# Review of minibinder mutants against a Spirochaetota Cys-tRNA(Pro)/Cys-tRNA(Cys) deacylase

Target deacylase sequence: MKEIKTNAMRLLEQKKISFEVVEYEFDEEHLDAVHASMSAGLNPEMVYKTIVMKGSSNNLYVFVTPAEFTISLKKARSLTGEKEIELLKLDQLLKYTGYIRGGCSPLGMIKQYPTFIESLAELEDYIYVSAGKRGLQIKITPADLQMATGAVFADFT

Starting binder sequence: SKKKKRKEKIFDDDEDEDGYNKQAFIELFRSLGLDPKLFEELRKEGKKKGLKSFVIMLREVGVTDADFLAAFNAR

Here is the predicted structure of the unmutated complex.
């Protein structure tokens, strides 16, 4: 088996945080987190997607969200203090995060952005987030993810 | 055999030992001006729909995630 280390994995190793890597099969037509969870044989309720949003101030914000849920724009505006907030355009994702669609991790982005984890994550013993590469997930406790990202747990779905 | 998540014990009818503190939730609901019977109704529905759905239903009646976790962890 080929050993693969992403920026997300390197960050966790640097911080001495325990994690596991899960591989899954993908293709360009099925890059969403729900499909990734099914391909990996994971319970989709434990899989979290990483959504980058841009506020009207042009600040960026990272939301770690249950794969099957949608971000409430009203709650996101309240949390960030932005008058308006929207998804970062996909053609800007690589530029601002270093990741591509289907491989966006809340860990190891090229710049640090305010990060929120849906507090539903605290109901789980562990969750899965992208490892920063298509086909790879990281299994990690919510507390360790919060520590590694400096995130705030919040209600935003 | 699959281990049960600690917080899924909220759906057990037995409060002893590894169960949850039902009285803490009764007191939480009363403190929010809610009928404690509503907690039991939501718990039964949550048992059918899952823990995340249960917590979301609690949010809709004014129970924050922090309130839920504090009450669940109370002993």
């Amino acid at each position: 088996m080929k050993e693969i280390k992403t920026n997300a994995m390197r960050l966790l190793e640097q911080k001495k945080i325990s994690f596991e890597v899960v591989e899954y099969e993908f293709d360009e037509e099925h890059l969403d987190a729900v499909h990734a969870s099914m391909s990996a044989g994971l319970n989709p309720e434990m899989v979290y997607k990483t959504i980058v949003m841009k506020g009207s101030s042009n600040n960026l914000y990272v939301f770690v969200t249950p794969a099957e849920f949608t971000i409430s724009l009203k709650k996101a505006r309240s949390l960030t203090g932005e008058k308006e907030i929207e998804l970062l355009k996909l053609d800007q994702l690589l530029k601002y995060t270093g990741y591509i669609r289907g491989g966006c991790s809340p860990l190891g982005m090229i710049k640090q952005y305010p990060t929120f984890i849906e507090s539903l994550a605290e109901l789980e013993d562990y969750i899965y987030v992208s490892a920063g590469k298509r086909g790879l997930q990281i299994k990690i406790t919510p507390a360790d993810l919060q520590m590694a990202t400096g995130a705030v747990f919040a209600d935003f779905t | 055999s699959k281990k049960k998540k600690r917080k899924e014990k909220i759906f057990d009818d037995d409060e002893d030992e590894d169960g949850y503190n039902k009285q803490a939730f009764i007191e939480l609901f009363r403190s929010l001006g809610l009928d404690p019977k509503l907690f039991e109704e939501l718990r039964k529905e949550g048992k059918k729909k899952g823990l995340k759905s249960f917590v979301i239903m609690l949010r809709e009646v004014g129970v924050t995630d922090a309130d839920f976790l504090a009450a669940f962890n109370a002993r």

All structures and binding effects described here were computed, and none should be taken as an experimental measurement.

## 1. L51F

Under L51F, the predicted interface became weaker than that of the starting design, which served as the baseline. Binder Leu51, in a loop, had rested against target Leu123. With phenylalanine there, the binder could not be placed reliably, perhaps because a rigid ring fitted this small hydrophobic contact poorly.

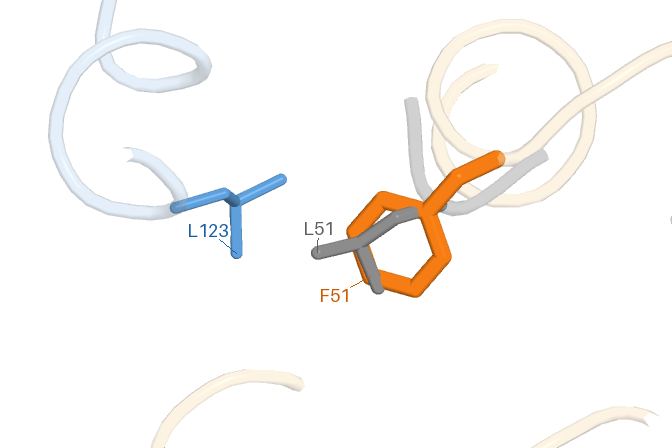
L51F beside target Leu123, with the old side chain in gray, the new one in orange and the target residue in blue. Only one of the repeated predictions is pictured each time, with dashes for its possible hydrogen bonds; some don't hold up in repeat predictions, and the text doesn't count them.

## 2. K52W

For the binder carrying K52W, the modelled association was disfavored relative to the baseline. Binder Lys52, on helix 4, had hydrogen-bonded to the target's Glu45 backbone, lain against its Leu120 and formed a salt bridge with its Glu124. The mutant had no dependable binding geometry. Tryptophan removed the charge and added bulk, and either could have been responsible.

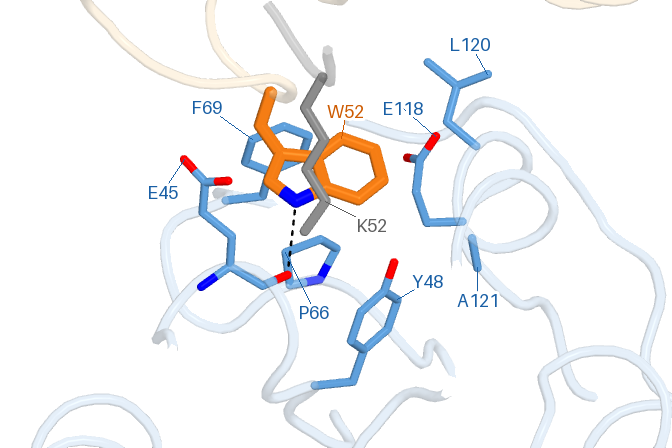
K52W among target residues including Glu45, Phe69 and Leu120.

## 3. L51I

When L51I was assessed, the binder was predicted to perform like the baseline, and the mutation was not kept. Isoleucine preserved the contact with target Leu123, as might be expected of a similarly sized aliphatic residue.

Elsewhere, binder Ser1 gained a hydrogen bond and packing with target Asp125, and binder Lys3 bonded to the target's Glu122 backbone. The binder's Lys5, Val55 and Ile56 respectively lost the salt bridge to target Glu124 and the packing with target Leu123 and Leu120. These shifts may have cancelled out.

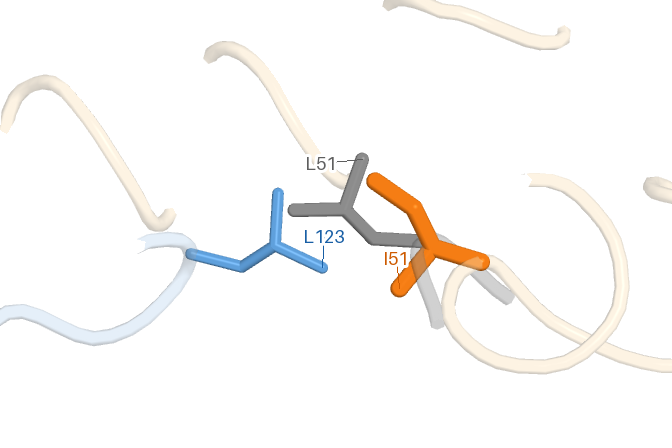
L51I next to target Leu123.

## 4. R59Q

As I read the prediction, R59Q was a loss for binding. Binder Arg59, on helix 4, had formed salt bridges with target Glu118 and Asp155, hydrogen-bonded to target Ser119 and leaned on target Leu120 and Asp155. No convincing complex emerged with glutamine, which can donate hydrogen bonds but is shorter and neutral. Any relief of repulsion from nearby target Lys75 apparently did not compensate.

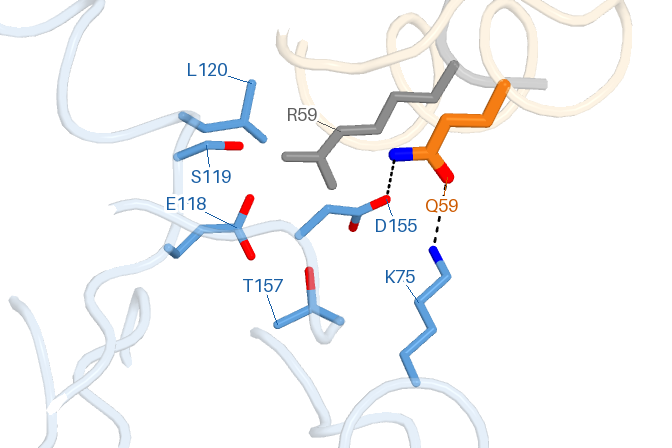
R59Q with target residues including Lys75, Glu118, Ser119 and Asp155.

## 5. R59K

With R59K, computed binding deteriorated relative to the baseline. Lysine retained the positive charge, yet the binder's placement became uncertain. This suggested that charge alone was insufficient, and that engaging target Glu118, Ser119 and Asp155 together took the reach and multiple donors of arginine's guanidinium group.

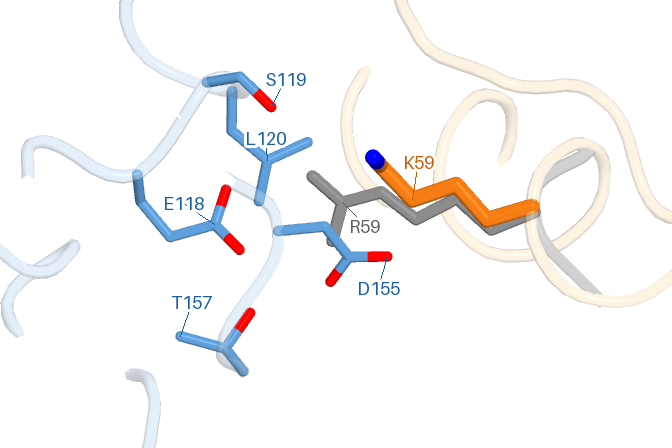
R59K laid onto the baseline pose, near target Glu118, Ser119 and Asp155.

## 6. R59Y

The predicted effect of R59Y on binding, judged against the baseline, was a reduction. The mutant gave no trustworthy arrangement from which to read contacts. Tyrosine offered a packing surface and a hydroxyl, but these were presumably poor substitutes for arginine's salt bridges to target Glu118 and Asp155.

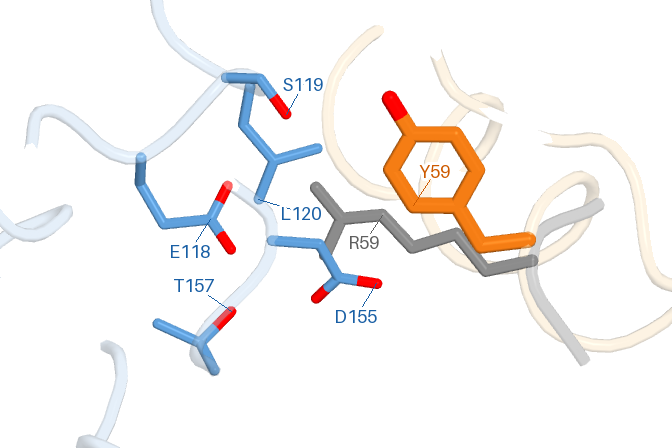
R59Y superimposed on the baseline pose, with target Glu118, Leu120 and Asp155.

## 7. L51Y

Under L51Y, the modelled interface became weaker. As with phenylalanine, the binder's position on the target was left unresolved. Since isoleucine had been tolerated and neither ring was, the contact with target Leu123 seemed to suit a compact aliphatic side chain.

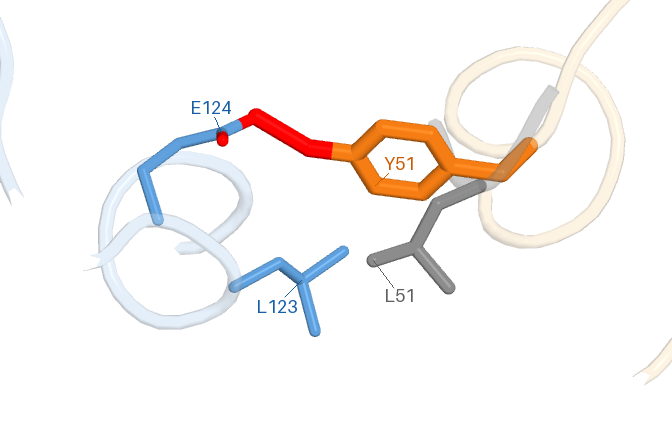
L51Y alongside target Leu123 and Glu124.

## 8. I56L

For the binder carrying I56L, the predicted association was on par with the baseline, which stayed in place. Binder Ile56, on helix 4, had touched target Phe69 and Leu120, whereas leucine reached only Phe69. This position therefore appeared to allow some variation in hydrophobic shape.

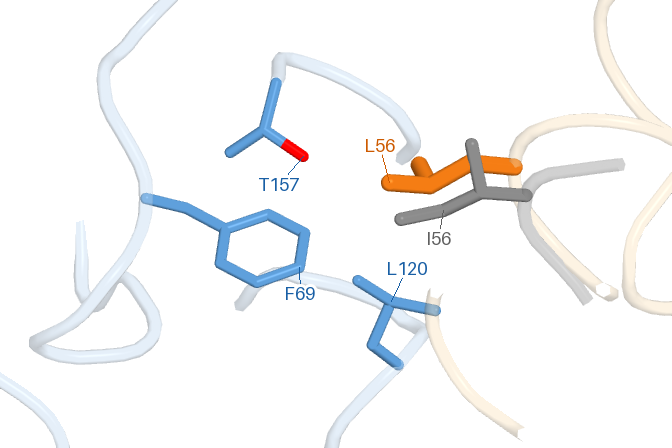
I56L with target Phe69, Leu120 and Thr157.

## 9. R59E

On assessment of R59E, the binder was predicted to underperform the baseline. No well-defined complex was obtained. Reversing the charge would have put a carboxylate near target Glu118 and Asp155, probably turning attraction into repulsion despite the neighboring target Lys75.

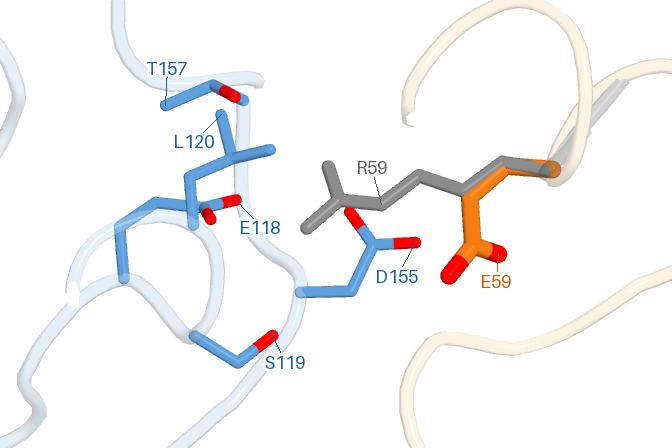
R59E overlaid on the baseline pose, near target Glu118, Ser119 and Asp155.

## 10. K52V

In my reading, K52V was a loss for computed binding. The mutant could not be positioned with any certainty. Short, neutral valine had no side-chain donor for the target's Glu45 backbone and no charge for its Glu124. Together with the tryptophan result, this pointed to a need for a long, positively charged residue.

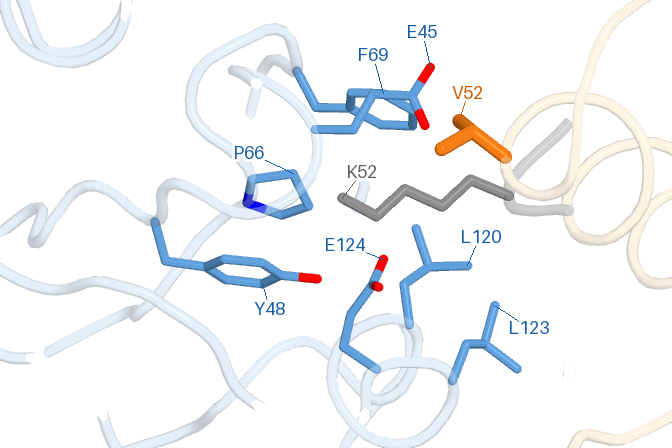
K52V laid onto the baseline pose, with target residues including Glu45, Leu120 and Glu124.

## 11. R59D

For R59D, predicted binding deteriorated, leaving the starting design as the baseline. Here too the binding geometry was unreliable. Aspartate likely shared glutamate's charge mismatch with target Glu118 and Asp155, and had even less length to replace arginine's packing against target Leu120.

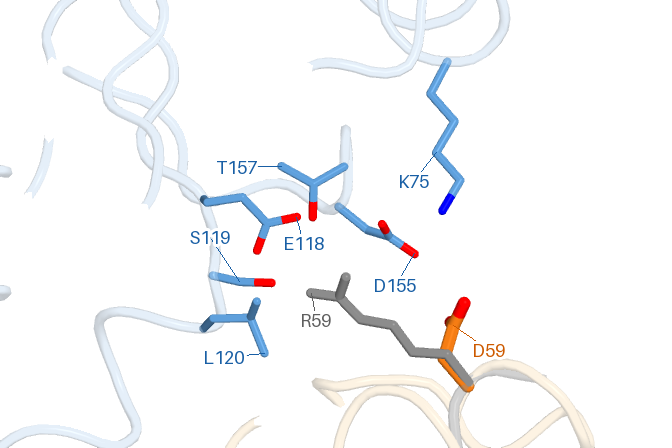
R59D placed on the baseline pose, beside target Lys75, Glu118 and Asp155.

## 12. K52R

Judged against the baseline, the effect of K52R on modelled binding was an improvement. Binder Arg52 kept the hydrogen bond to the target's Glu45 backbone and the contact with its Leu120. It gave up the salt bridge to target Glu124 but added packing against target Glu45 and Phe69.

The broad, flat guanidinium plausibly covered this partly acidic, partly hydrophobic patch better, while preserving the charge that tryptophan and valine lacked. K52R was carried forward into the new baseline.

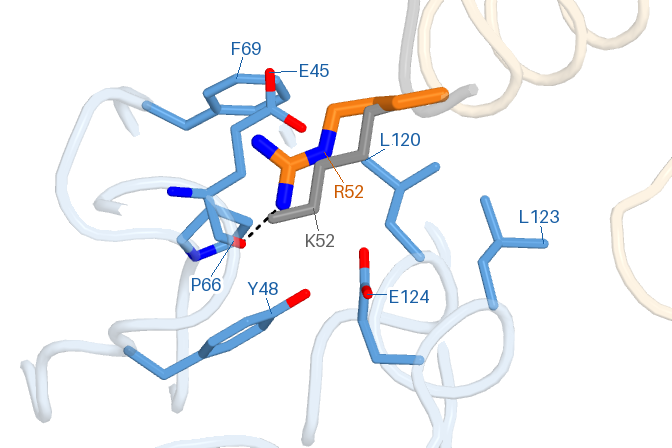
K52R among target residues including Glu45, Phe69, Leu120 and Glu124.

## 13. D65V

Under D65V, the predicted interface became far stronger than that of the K52R baseline. Binder Asp65, on helix 5, had hydrogen-bonded to and rested on target Ser119, but its negative charge lay close to target Glu118. Valine retained only the packing with Ser119, and binder Val55 lost touch with target Leu120.

Because no contact was added, the likeliest explanation was relief of charge repulsion, perhaps with a smaller cost for shedding water. That seemed to be worth much more than the hydrogen bond. D65V joined K52R in the baseline.

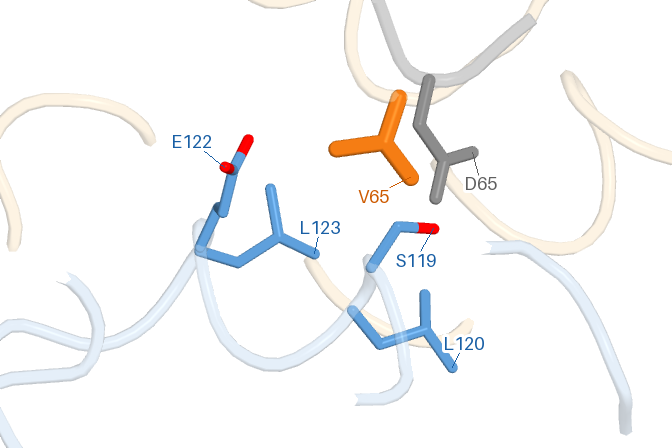
D65V with target Ser119, Leu120, Glu122 and Leu123.

## 14. K4R

With the binder carrying K4R, the computed association was on par with the baseline. Neither lysine nor arginine at this helix 1 position made a persistent target contact in this comparison, consistent with a charge-preserving swap having little effect. Lys4 was retained.

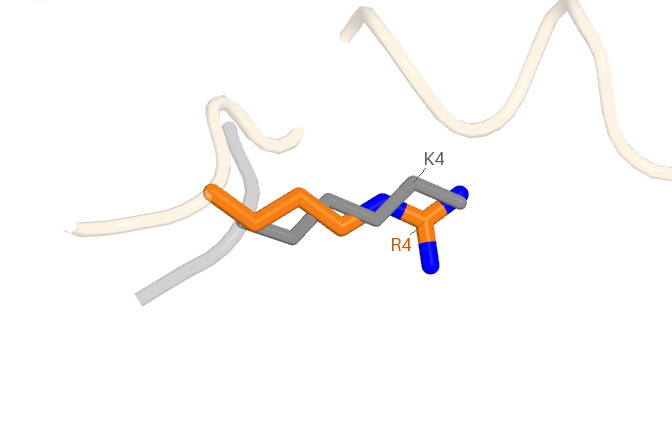
K4R on the binder, with no target residue near enough to be drawn.

## 15. K7L

When K7L was assessed, the binder was predicted to outperform the baseline. Binder Lys7, on helix 1, had lain against target Leu123, and leucine kept that contact. Nearby, the backbones of binder Lys2 and Lys3 gained hydrogen bonds to target Asp125, and Lys3 also bonded to the target's Glu122 backbone.

A wholly nonpolar partner probably suited Leu123 better and may have helped settle the binder's N-terminus along the target loop. K7L was added to the baseline.

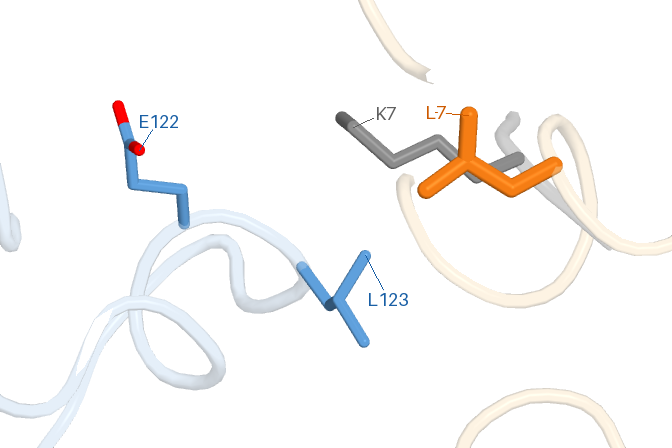
K7L beside target Glu122 and Leu123.

## 16. V55F

As I saw it, V55F was a large loss for predicted binding. Binder Val55, on helix 4, had contacted target Leu123, and phenylalanine did too. However, binder Phe68 lost its own contact with Leu123, and binder Lys4 lost a salt bridge it made to target Glu45 in this baseline.

Binder Lys3 gained a hydrogen bond to the target's Glu124 backbone, while binder Arg52 and Val65 picked up packing with target Pro66 and Leu123, respectively. The ring may have crowded the area around Leu123 and shifted the interface, though the contacts alone did not explain the size of the loss. The mutation was dropped.

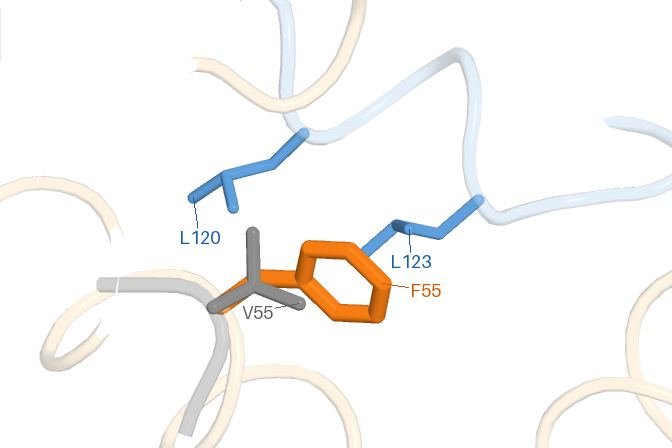
V55F near target Leu120 and Leu123.

## The resulting design and the target's preferences

The best design overall was K7L+K52R+D65V. It had a confidently modelled interface and was predicted to bind far better than the start.

Final binder sequence: SKKKKRLEKIFDDDEDEDGYNKQAFIELFRSLGLDPKLFEELRKEGKKKGLRSFVIMLREVGVTVADFLAAFNAR

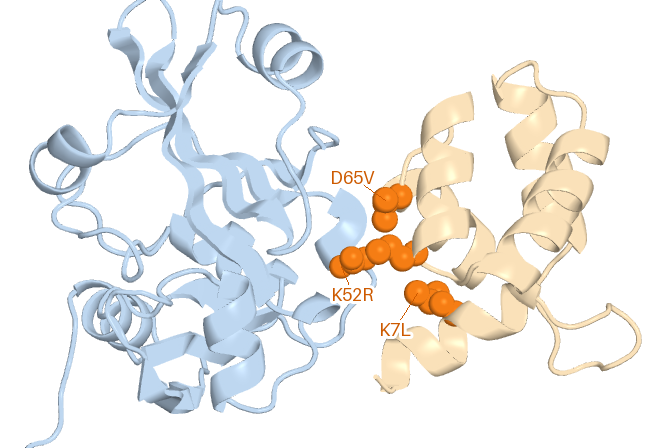
The whole final complex, with the target in pale blue, the binder in pale orange and the K7L, K52R and D65V side chains as orange spheres.

The predictions favored arginine at binder positions 52 and 59 on this largely acidic site. Arg52 spanned target Glu45, Phe69 and Leu120, and in the final complex also formed a salt bridge with target Glu68. Arg59 engaged target Glu118, Ser119 and Asp155, and every replacement tried, even lysine, fared worse.

They also favored modest aliphatic side chains on the binder: leucine at 7, leucine or isoleucine at 51 and valine at 55 around target Leu123, isoleucine or leucine at 56 against target Phe69, and valine at 65 against target Ser119. Binder Phe68 and Leu69 added packing and the first three residues met target Asp125, but none of these was varied.

The features to avoid, according to the predictions, were aromatic rings at binder positions 51 and 55, neutral residues at 52 and 59, and negative charge at 59 or 65 near target Glu118, even where that acidic side chain supplied a hydrogen bond.